User: My target is 2-hydroxychromene-2-carboxylate isomerase from Streptomyces longispororuber, and my binder is a nanobody, numbered sequentially along its chain.

Target: MSAPPAAPPRAAPRCYFSFRSPFSWLAWQEAAARHPELAARMEWVPFFDPDPLTARLVADRGGWSPFPDRPPGDDRVWEVPHLAYLAAARLGRGPDFLQAAFRAAFTRGLDLCDRAVVARVGRELGLDPAPLAHAADVPELRAHGLRALLDACADGVFSVPFFVHDHLRCFGLDRLDTFAALLPAPPPTPLSDRHQPAVSGRLRRSTA

Starting nanobody: EVQLVESGGGLVQAGGSLRLSCVASGIIVSKSFLAWYRQPPGNERDWVATIFYQYLLYADSVKGRFTVSRDNAKNTLYLQMNSLEPEDTATYYCWDGFYLIWGQGTLVTVSS

Backbone model:
């Protein structure tokens, strides 16, 4: 009779995230633990405070920057971890890098904007560390990062984690369950094309 | 300038309790991403517990025994440690995840 809702059935749901954001880390863990089918489909798109060159390119293309003010003296280069993620994703290792980098930042207290930390994450994953550590110097990855920021502008992203599918927009960890509940069923996928979600661990939270 | 100063460490018998304090300046603890880490002798720092708004997270090794909390009026983070075991012996550090600032640490020694 009637077709399923007309969400673009081939477009993956997206989560805009940042390695600066503890709520992005919690969203990664919660999606895997409580919504494994969503976690398997979701495209994780970096949202980061760009360097001056990339910020100018966003502005020149009609975008805007909703990035929060930095603390005084904060000269961290957020391209370092986020473009490393894009590099790992191109190798099919995006979920592995996301998990290891989130843990490095939030359960090991390491500075992901330090190229040596990114190299260490790469080595621990069995990846060549040099391309990851130097991803922010690669013009193609910088262009990819620019597209990610422009996509965030087009989707109305003002903070992270931010969930998007078609017309559905849900900001914040507290909206993850709502997003999962409102998401239409995926189209059938042949088994040979499936990817396993790369997640484990459970989050405990205190009720307010 | 952001500073974190831990206190409350000491020698305690196994099964005992201890409360650590971390007094912060230059940040507002109620709006911060704050955590306790510990470094056992000869080992790397291990994450212990995190408090961020209403979210409380614990390493599996301390769940049910440790409680992280804060007193916003005193701008102070606490770690209440109960049922202490010799394996809890470590230098305990307070950490701010936005500024990436560590305290100087306070030593906890748990004897059998």
């Amino acid at each position: 009779m009637s077709a399923p809702p007309a969400a673009p059935p081939r477009a993956a749901p997206r989560c805009y995230f940042s390695f600066r954001s503890p709520f992005s880390w919690l969203a990664w863990q919660e999606a895997a633990a409580r919504h494994p089918e969503l976690a398997a489909r979701m495209e994780w798109v970096p949202f980061f405070d760009p360097d001056p060159l990339t910020a100018r390119l966003v502005a020149d293309r009609g975008g805007w920057s909703p990035f929060p003010d930095r603390p005084p003296g904060d000269d961290r280069v957020w391209e370092v971890p986020h473009l490393a993620y894009l590099a790992a994703a191109r190798l099919g290792r995006g979920p592995d890098f996301l998990q290891a980098a989130f843990r490095a930042a939030f359960t090991r207290g390491l500075d992901l904007c330090d190229r040596a930390v990114v190299a260490r994450v790469g080595r621990e994953l069995g990846l060549d560390p040099a391309p990851l550590a130097h991803a922010a110097d690669v013009p193609e990855l910088r262009a990819h990062g620019l597209r990610a920021l422009l996509d965030a502008c087009a989707d109305g992203v003002f903070s992270v984690p931010f969930f998007v599918h078609d017309h559905l927009r849900c900001f914040g960890l507290d909206r993850l369950d709502t997003f999962a509940a409102l998401l239409p069923a995926p189209p059938p996928t042949p088994l040979s094309d499936r990817h396993q979600p790369a997640v484990s661990g459970r989050l405990r939270r205190s009720t307010a | 300038e952001v500073q974190l100063v831990e206190s409350g460490g000491g020698l305690v018998q196994a099964g005992g309790s201890l409360r650590l304090s971390c007094v912060a300046s230059g940040i507002i603890v109620s709006k911060s991403f704050l955590a306790w880490y510990r470094q056992p002798p000869g080992n790397e720092r291990d994450w212990v517990a995190t408090i961020f708004y209403q979210y409380l997270l614990y390493a599996d090794s301390v769940k049910g025994r440790f409680t992280v909390s804060r007193d916003n009026a005193k701008n102070t983070l606490y770690l209440q440690m109960n049922s202490l075991e010799p394996e809890d012996t470590a230098t305990y550090y307070c950490w701010d995840g936005f500024y990436l600032i560590w305290g100087q640490g306070t030593l906890v020694t748990v004897s059998s």

What is the site like?

Model: The target offers a hydrophobic helical patch of Pro22, Phe23, Trp25, Leu26, Phe106 and Leu173, bordered by loops carrying Pro71, Arg76, Gly109 and Asp111. The nanobody meets it with all three CDRs and part of its framework. All structures and binding effects here are computed estimates that would need experimental confirmation.

User: The starting design is the template until a step improves on it. Does Q54E+F98Y improve its affinity?

Model: No, predicted affinity drops. In CDR2, Gln54 has no stable contact, while Phe98 in CDR3 rests on the target's Pro22 and makes a backbone hydrogen bond to Arg76. The variant cannot be placed reliably, so either the new charge or the added hydroxyl could be responsible.

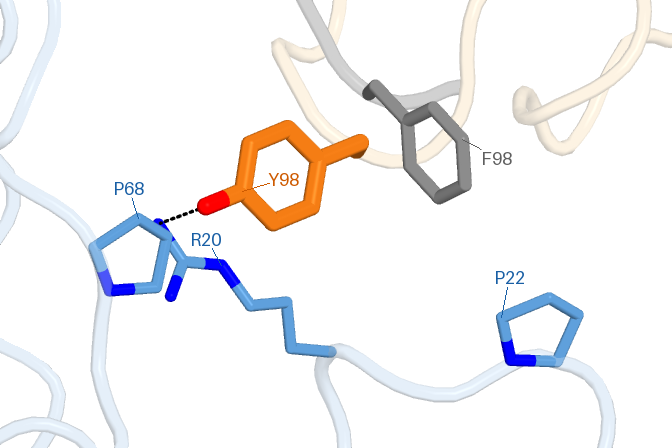
F98Y near target Arg20, Pro22 and Pro68, with the old side chain gray, the new one orange and target residues blue. Throughout, dashed lines are the polar contacts of just the one model drawn; the text follows the consensus of the predictions, so the two can differ.

User: Does L100N retain, exceed or fall short of the template's binding?

Model: It is predicted to fall short. Leu100 in CDR3 lies against the target's Arg76 and Asp111. A polar amide might seem suited to those charged neighbors, but no convincing complex emerges. Leucine's nonpolar bulk may matter more.

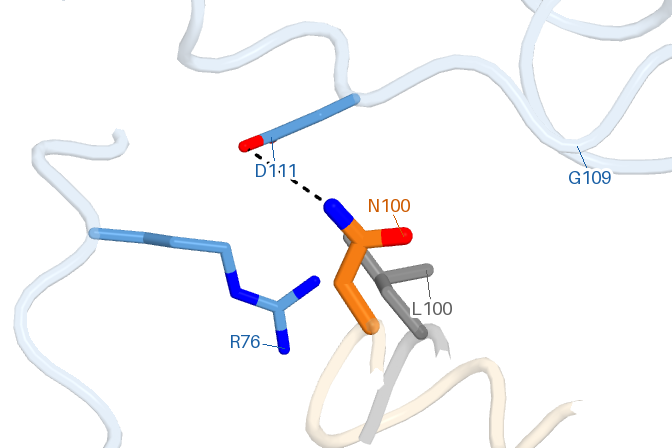
L100N beside target Arg76, Gly109 and Asp111.

User: Explain what Y53L does to binding.

Model: It impairs predicted binding. Tyr53 in CDR2 leans on the target's Phe23, and with leucine the binding geometry becomes uncertain. Leucine is hydrophobic too, so the broad, flat ring is probably what suits that spot.

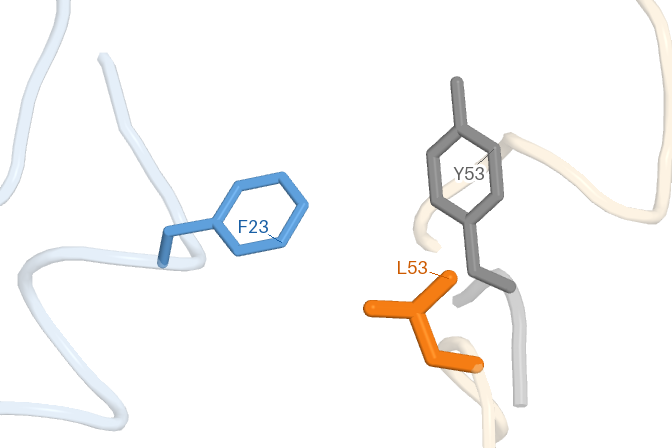
Y53L beside target Phe23.

User: Does F52V+Y99D leave affinity intact?

Model: No, computed affinity falls. Phe52 in CDR2 covers the target's Pro22 and Phe23, and Tyr99 in CDR3 sits against Pro71. Aromatic faces pair well with proline rings, and this step removes two at once. The variant has no dependable pose, and the two effects cannot be separated.

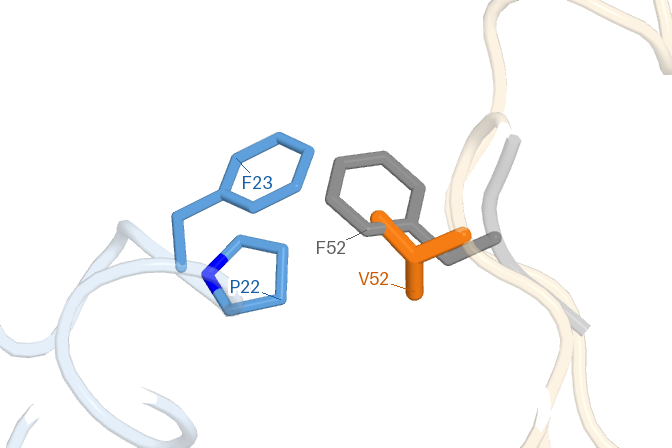
F52V beside target Pro22 and Phe23.

User: Can you tell me whether Y55F+L100F improves affinity?

Model: No, it is expected to drop. Tyr55 in CDR2 touches the target's Phe23, Leu26 and Leu173, while Leu100 meets Arg76 and Asp111. One change removes a hydroxyl and the other puts a larger ring beside charged residues. Either could explain why the complex is no longer modelled with confidence.

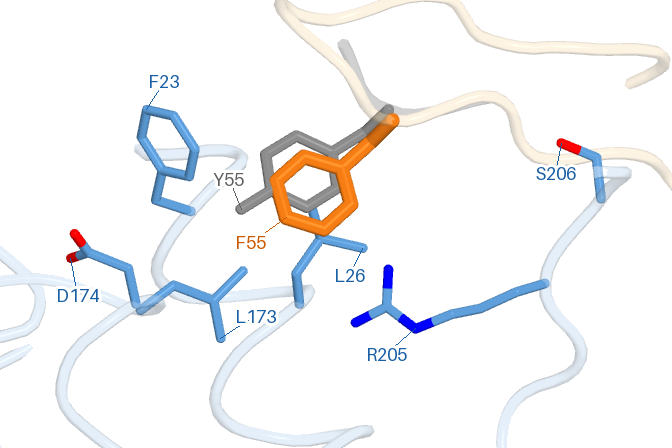
Y55F with target Phe23, Leu26, Leu173 and Asp174.

User: How does G97N compare with the template?

Model: It exceeds it in predicted binding. Gly97 in CDR3 makes no lasting contact, whereas asparagine reaches the target's Phe106. The added side chain plausibly fills a gap, and it may also steady the loop. G97N joins the template.

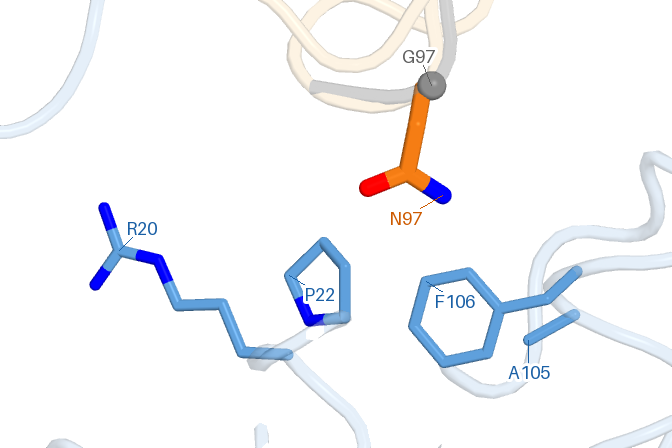
G97N near target Arg20, Pro22, Ala105 and Phe106.

User: What does L100H do to binding?

Model: It leaves modelled binding about unchanged. In this template Leu100 rests against the target's Asp111, and histidine keeps that contact. Its ring apparently supplies comparable bulk, so some polarity is tolerated. With nothing gained, leucine stays.

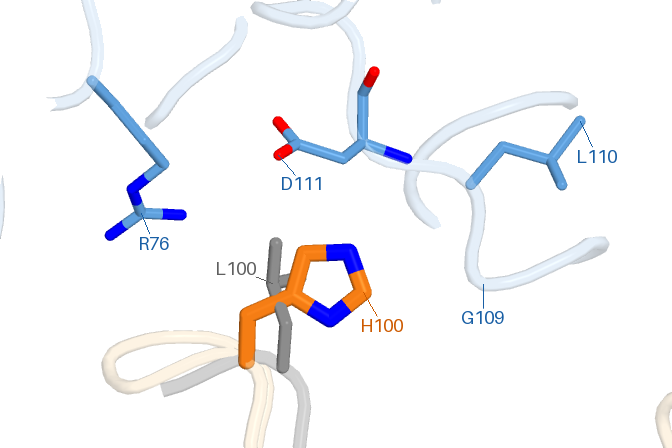
L100H near target Arg76, Gly109, Leu110 and Asp111.

User: Is affinity intact with L100A?

Model: No, predicted affinity declines, and the nanobody's placement becomes doubtful. Alanine's methyl group is probably too short to replace the contact that leucine or histidine makes with the target's Asp111.

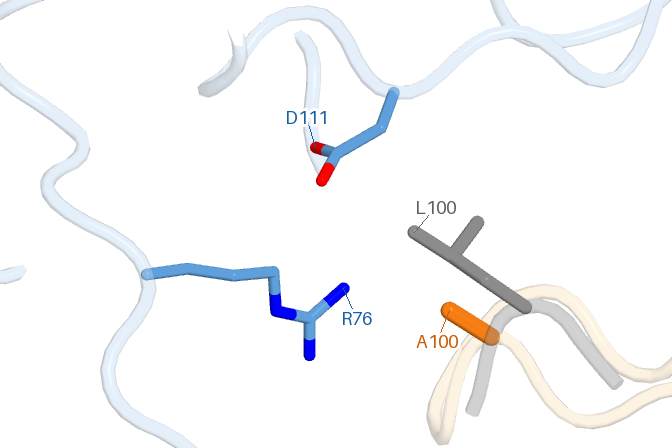
L100A beside target Arg76 and Asp111.

User: Does Y55P improve affinity?

Model: No, computed affinity drops sharply. The change removes the ring that spans the target's Phe23, Leu26 and Leu173, and no reliable complex is found. Proline also restricts the backbone, so it may distort CDR2 as well as uncovering hydrophobic surface.

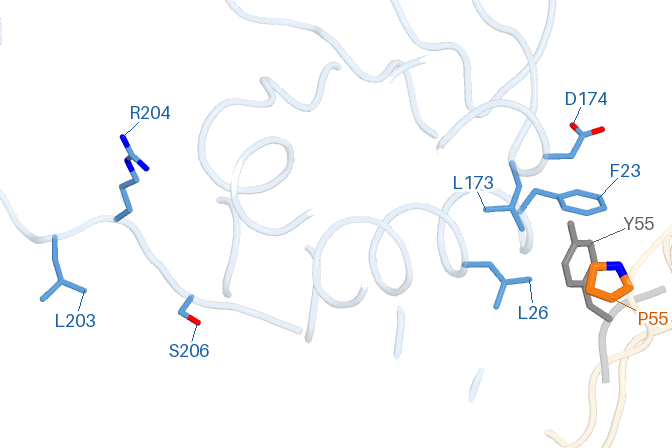
Y55P with target Phe23, Leu26, Leu173 and Asp174.

User: Does L100G match the template, exceed it or fall short?

Model: It is predicted to fall far short, with no trustworthy pose. Glycine has no side chain to set against the target's Asp111, and it may loosen CDR3. Together with the alanine result, this suggests that position 100 needs some bulk.

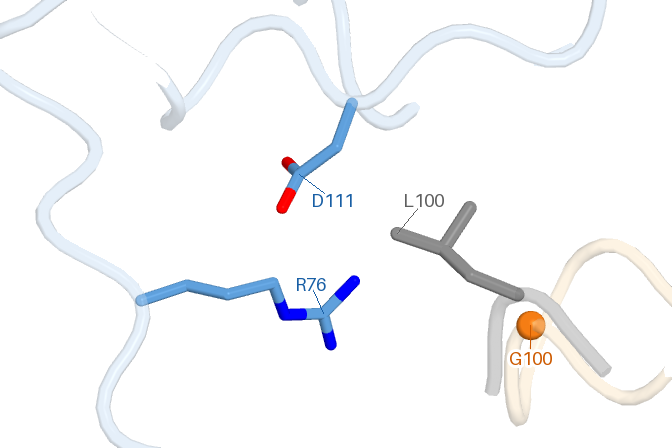
L100G beside target Arg76 and Asp111.

User: Explain the effect of N97R.

Model: It severely impairs predicted binding. Asn97 fits against the target's Phe106, but the arginine variant finds no clear way to sit on the target. The long side chain may overfill the space, and its positive charge could be unwelcome near the target's Arg20.

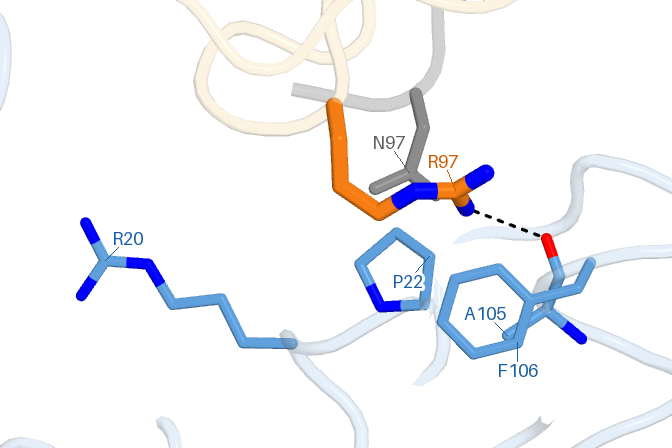
N97R near target Arg20, Pro22, Ala105 and Phe106.

User: Does F33L+F52W preserve affinity?

Model: No, modelled affinity falls steeply. Phe33 in CDR1 contacts the target's Pro22, Trp25 and Phe106, next to where Phe52 covers Pro22 and Phe23. One side chain shrinks and the other grows over the same patch, and the resulting pose is uncertain. This step alone cannot tell us which change is harmful.

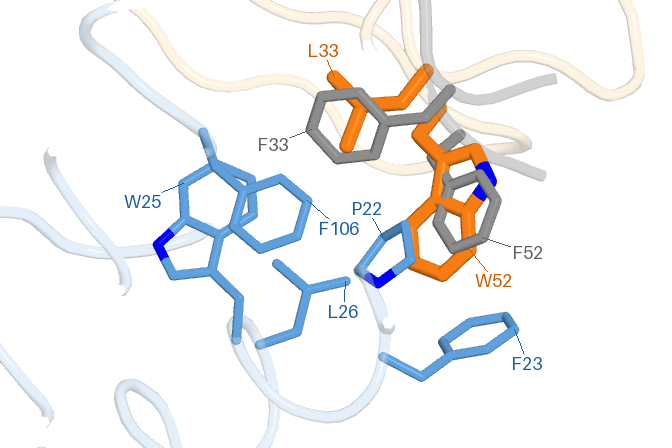
F33L+F52W with target Pro22, Phe23, Trp25, Leu26 and Phe106.

User: Does F98S raise affinity?

Model: Yes, predicted affinity improves. Serine gives up the ring's contact with the target's Pro22 but keeps the backbone hydrogen bond to Arg76. Losing a contact does not explain a gain, though a small side chain may let CDR3 settle more comfortably. F98S is carried into the template.

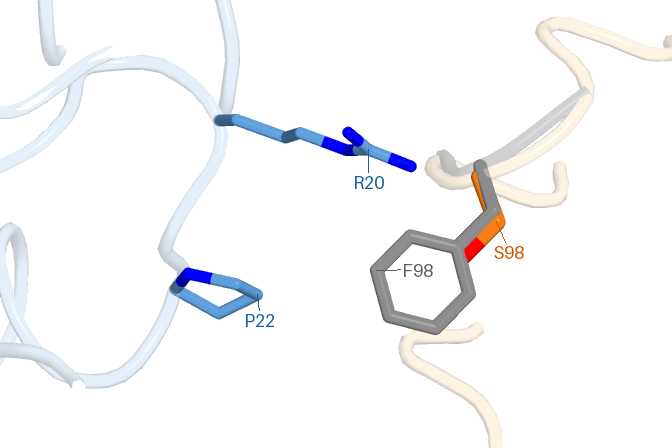
F98S near target Arg20 and Pro22.

User: Where does K31E+F33L stand against the template?

Model: It far exceeds it in computed binding, and both CDR1 changes enter the template. Leu33 touches the same target residues as phenylalanine, Pro22, Trp25 and Phe106, while neither Lys31 nor Glu31 makes a steady contact. Leucine may fit better, or the charge reversal may suit a site with several arginines, but neither change can be credited alone. Since Leu33 is accommodated here, Trp52 becomes the likelier problem in F33L+F52W.

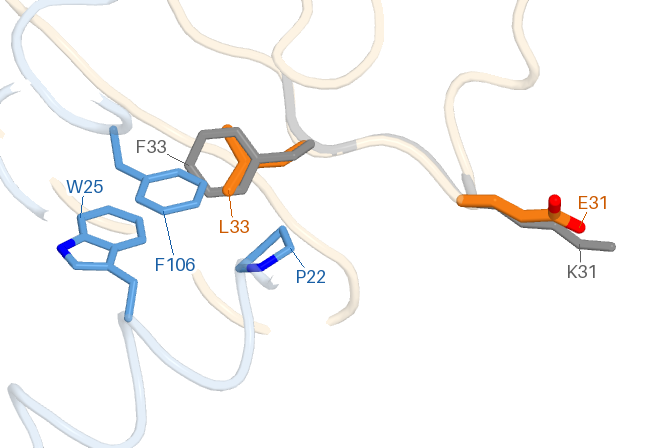
K31E+F33L with target Pro22, Trp25 and Phe106.

User: What happens to binding with F52M?

Model: Predicted binding is greatly weakened, and the complex loses its well-defined arrangement. Methionine is hydrophobic but flexible, and probably cannot reproduce the flat face that Phe52 presents to the target's Pro22 and Phe23. The pairs containing valine or tryptophan here also fare worse, consistent with a need for phenylalanine's size and shape.

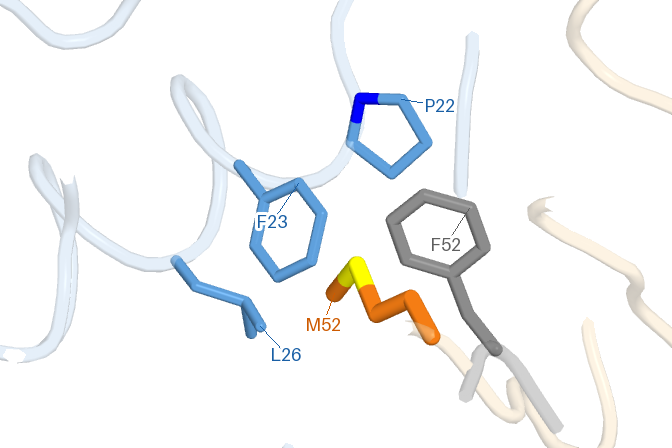
F52M beside target Pro22, Phe23 and Leu26.

User: Does N97G leave affinity intact?

Model: No, it is expected to drop heavily. Returning to glycine removes this position's contact with the target's Phe106. Elsewhere, the nanobody's Leu33 loses touch with Trp25, while its framework Tyr37 gains packing against Gly109. Asn97 therefore seems to help seat the wider interface, and it stays.

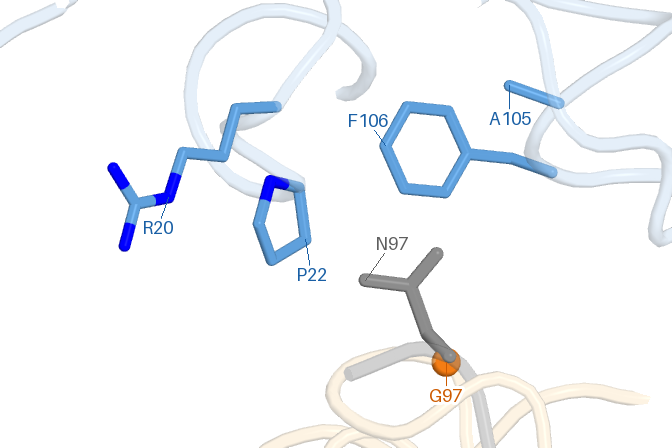
N97G near target Arg20, Pro22, Ala105 and Phe106.

User: Which design comes out best overall?

Model: The one carrying K31E+F33L+G97N+F98S. It is predicted to bind far better than the starting nanobody, and its interface is modelled with confidence.

Final nanobody: EVQLVESGGGLVQAGGSLRLSCVASGIIVSESLLAWYRQPPGNERDWVATIFYQYLLYADSVKGRFTVSRDNAKNTLYLQMNSLEPEDTATYYCWDNSYLIWGQGTLVTVSS

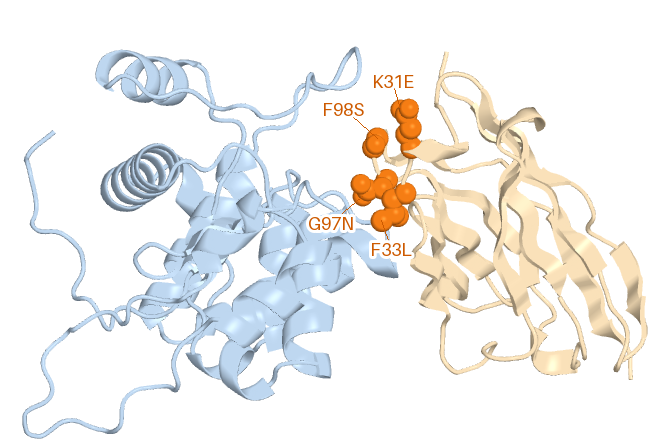
The final complex, with the target pale blue, the nanobody pale orange and the changed side chains as orange spheres.

User: So what does this target want from a binder?

Model: The predictions favor close hydrophobic cover of the helical patch. Aromatic Phe52, Tyr53 and Tyr55 gather around the target's Phe23, while Leu33 spans Pro22, Trp25 and Phe106. Leu33 is favored together with Glu31, although their separate contributions are unknown.

In CDR3, they favor compact asparagine at 97 against the target's Phe106, and small serine at 98, whose backbone bonds to Arg76. Position 100 prefers medium bulk against Asp111, with leucine and histidine about equal. Tyr99 lies on the target's Pro71 and Pro72, but is never changed alone.

Several supporting contacts go untested. The nanobody's Tyr37 hydrogen bonds to the backbone of the target's Arg108 and Gly109, its Trp47 meets Thr107, its Leu57 covers Trp25 and Leu26, and its Trp95 rests on Gly109.

The predictions argue against giving up the CDR2 rings, as with methionine at 52, leucine at 53 or proline at 55. They also disfavor glycine or arginine at 97, and asparagine, alanine or glycine at 100.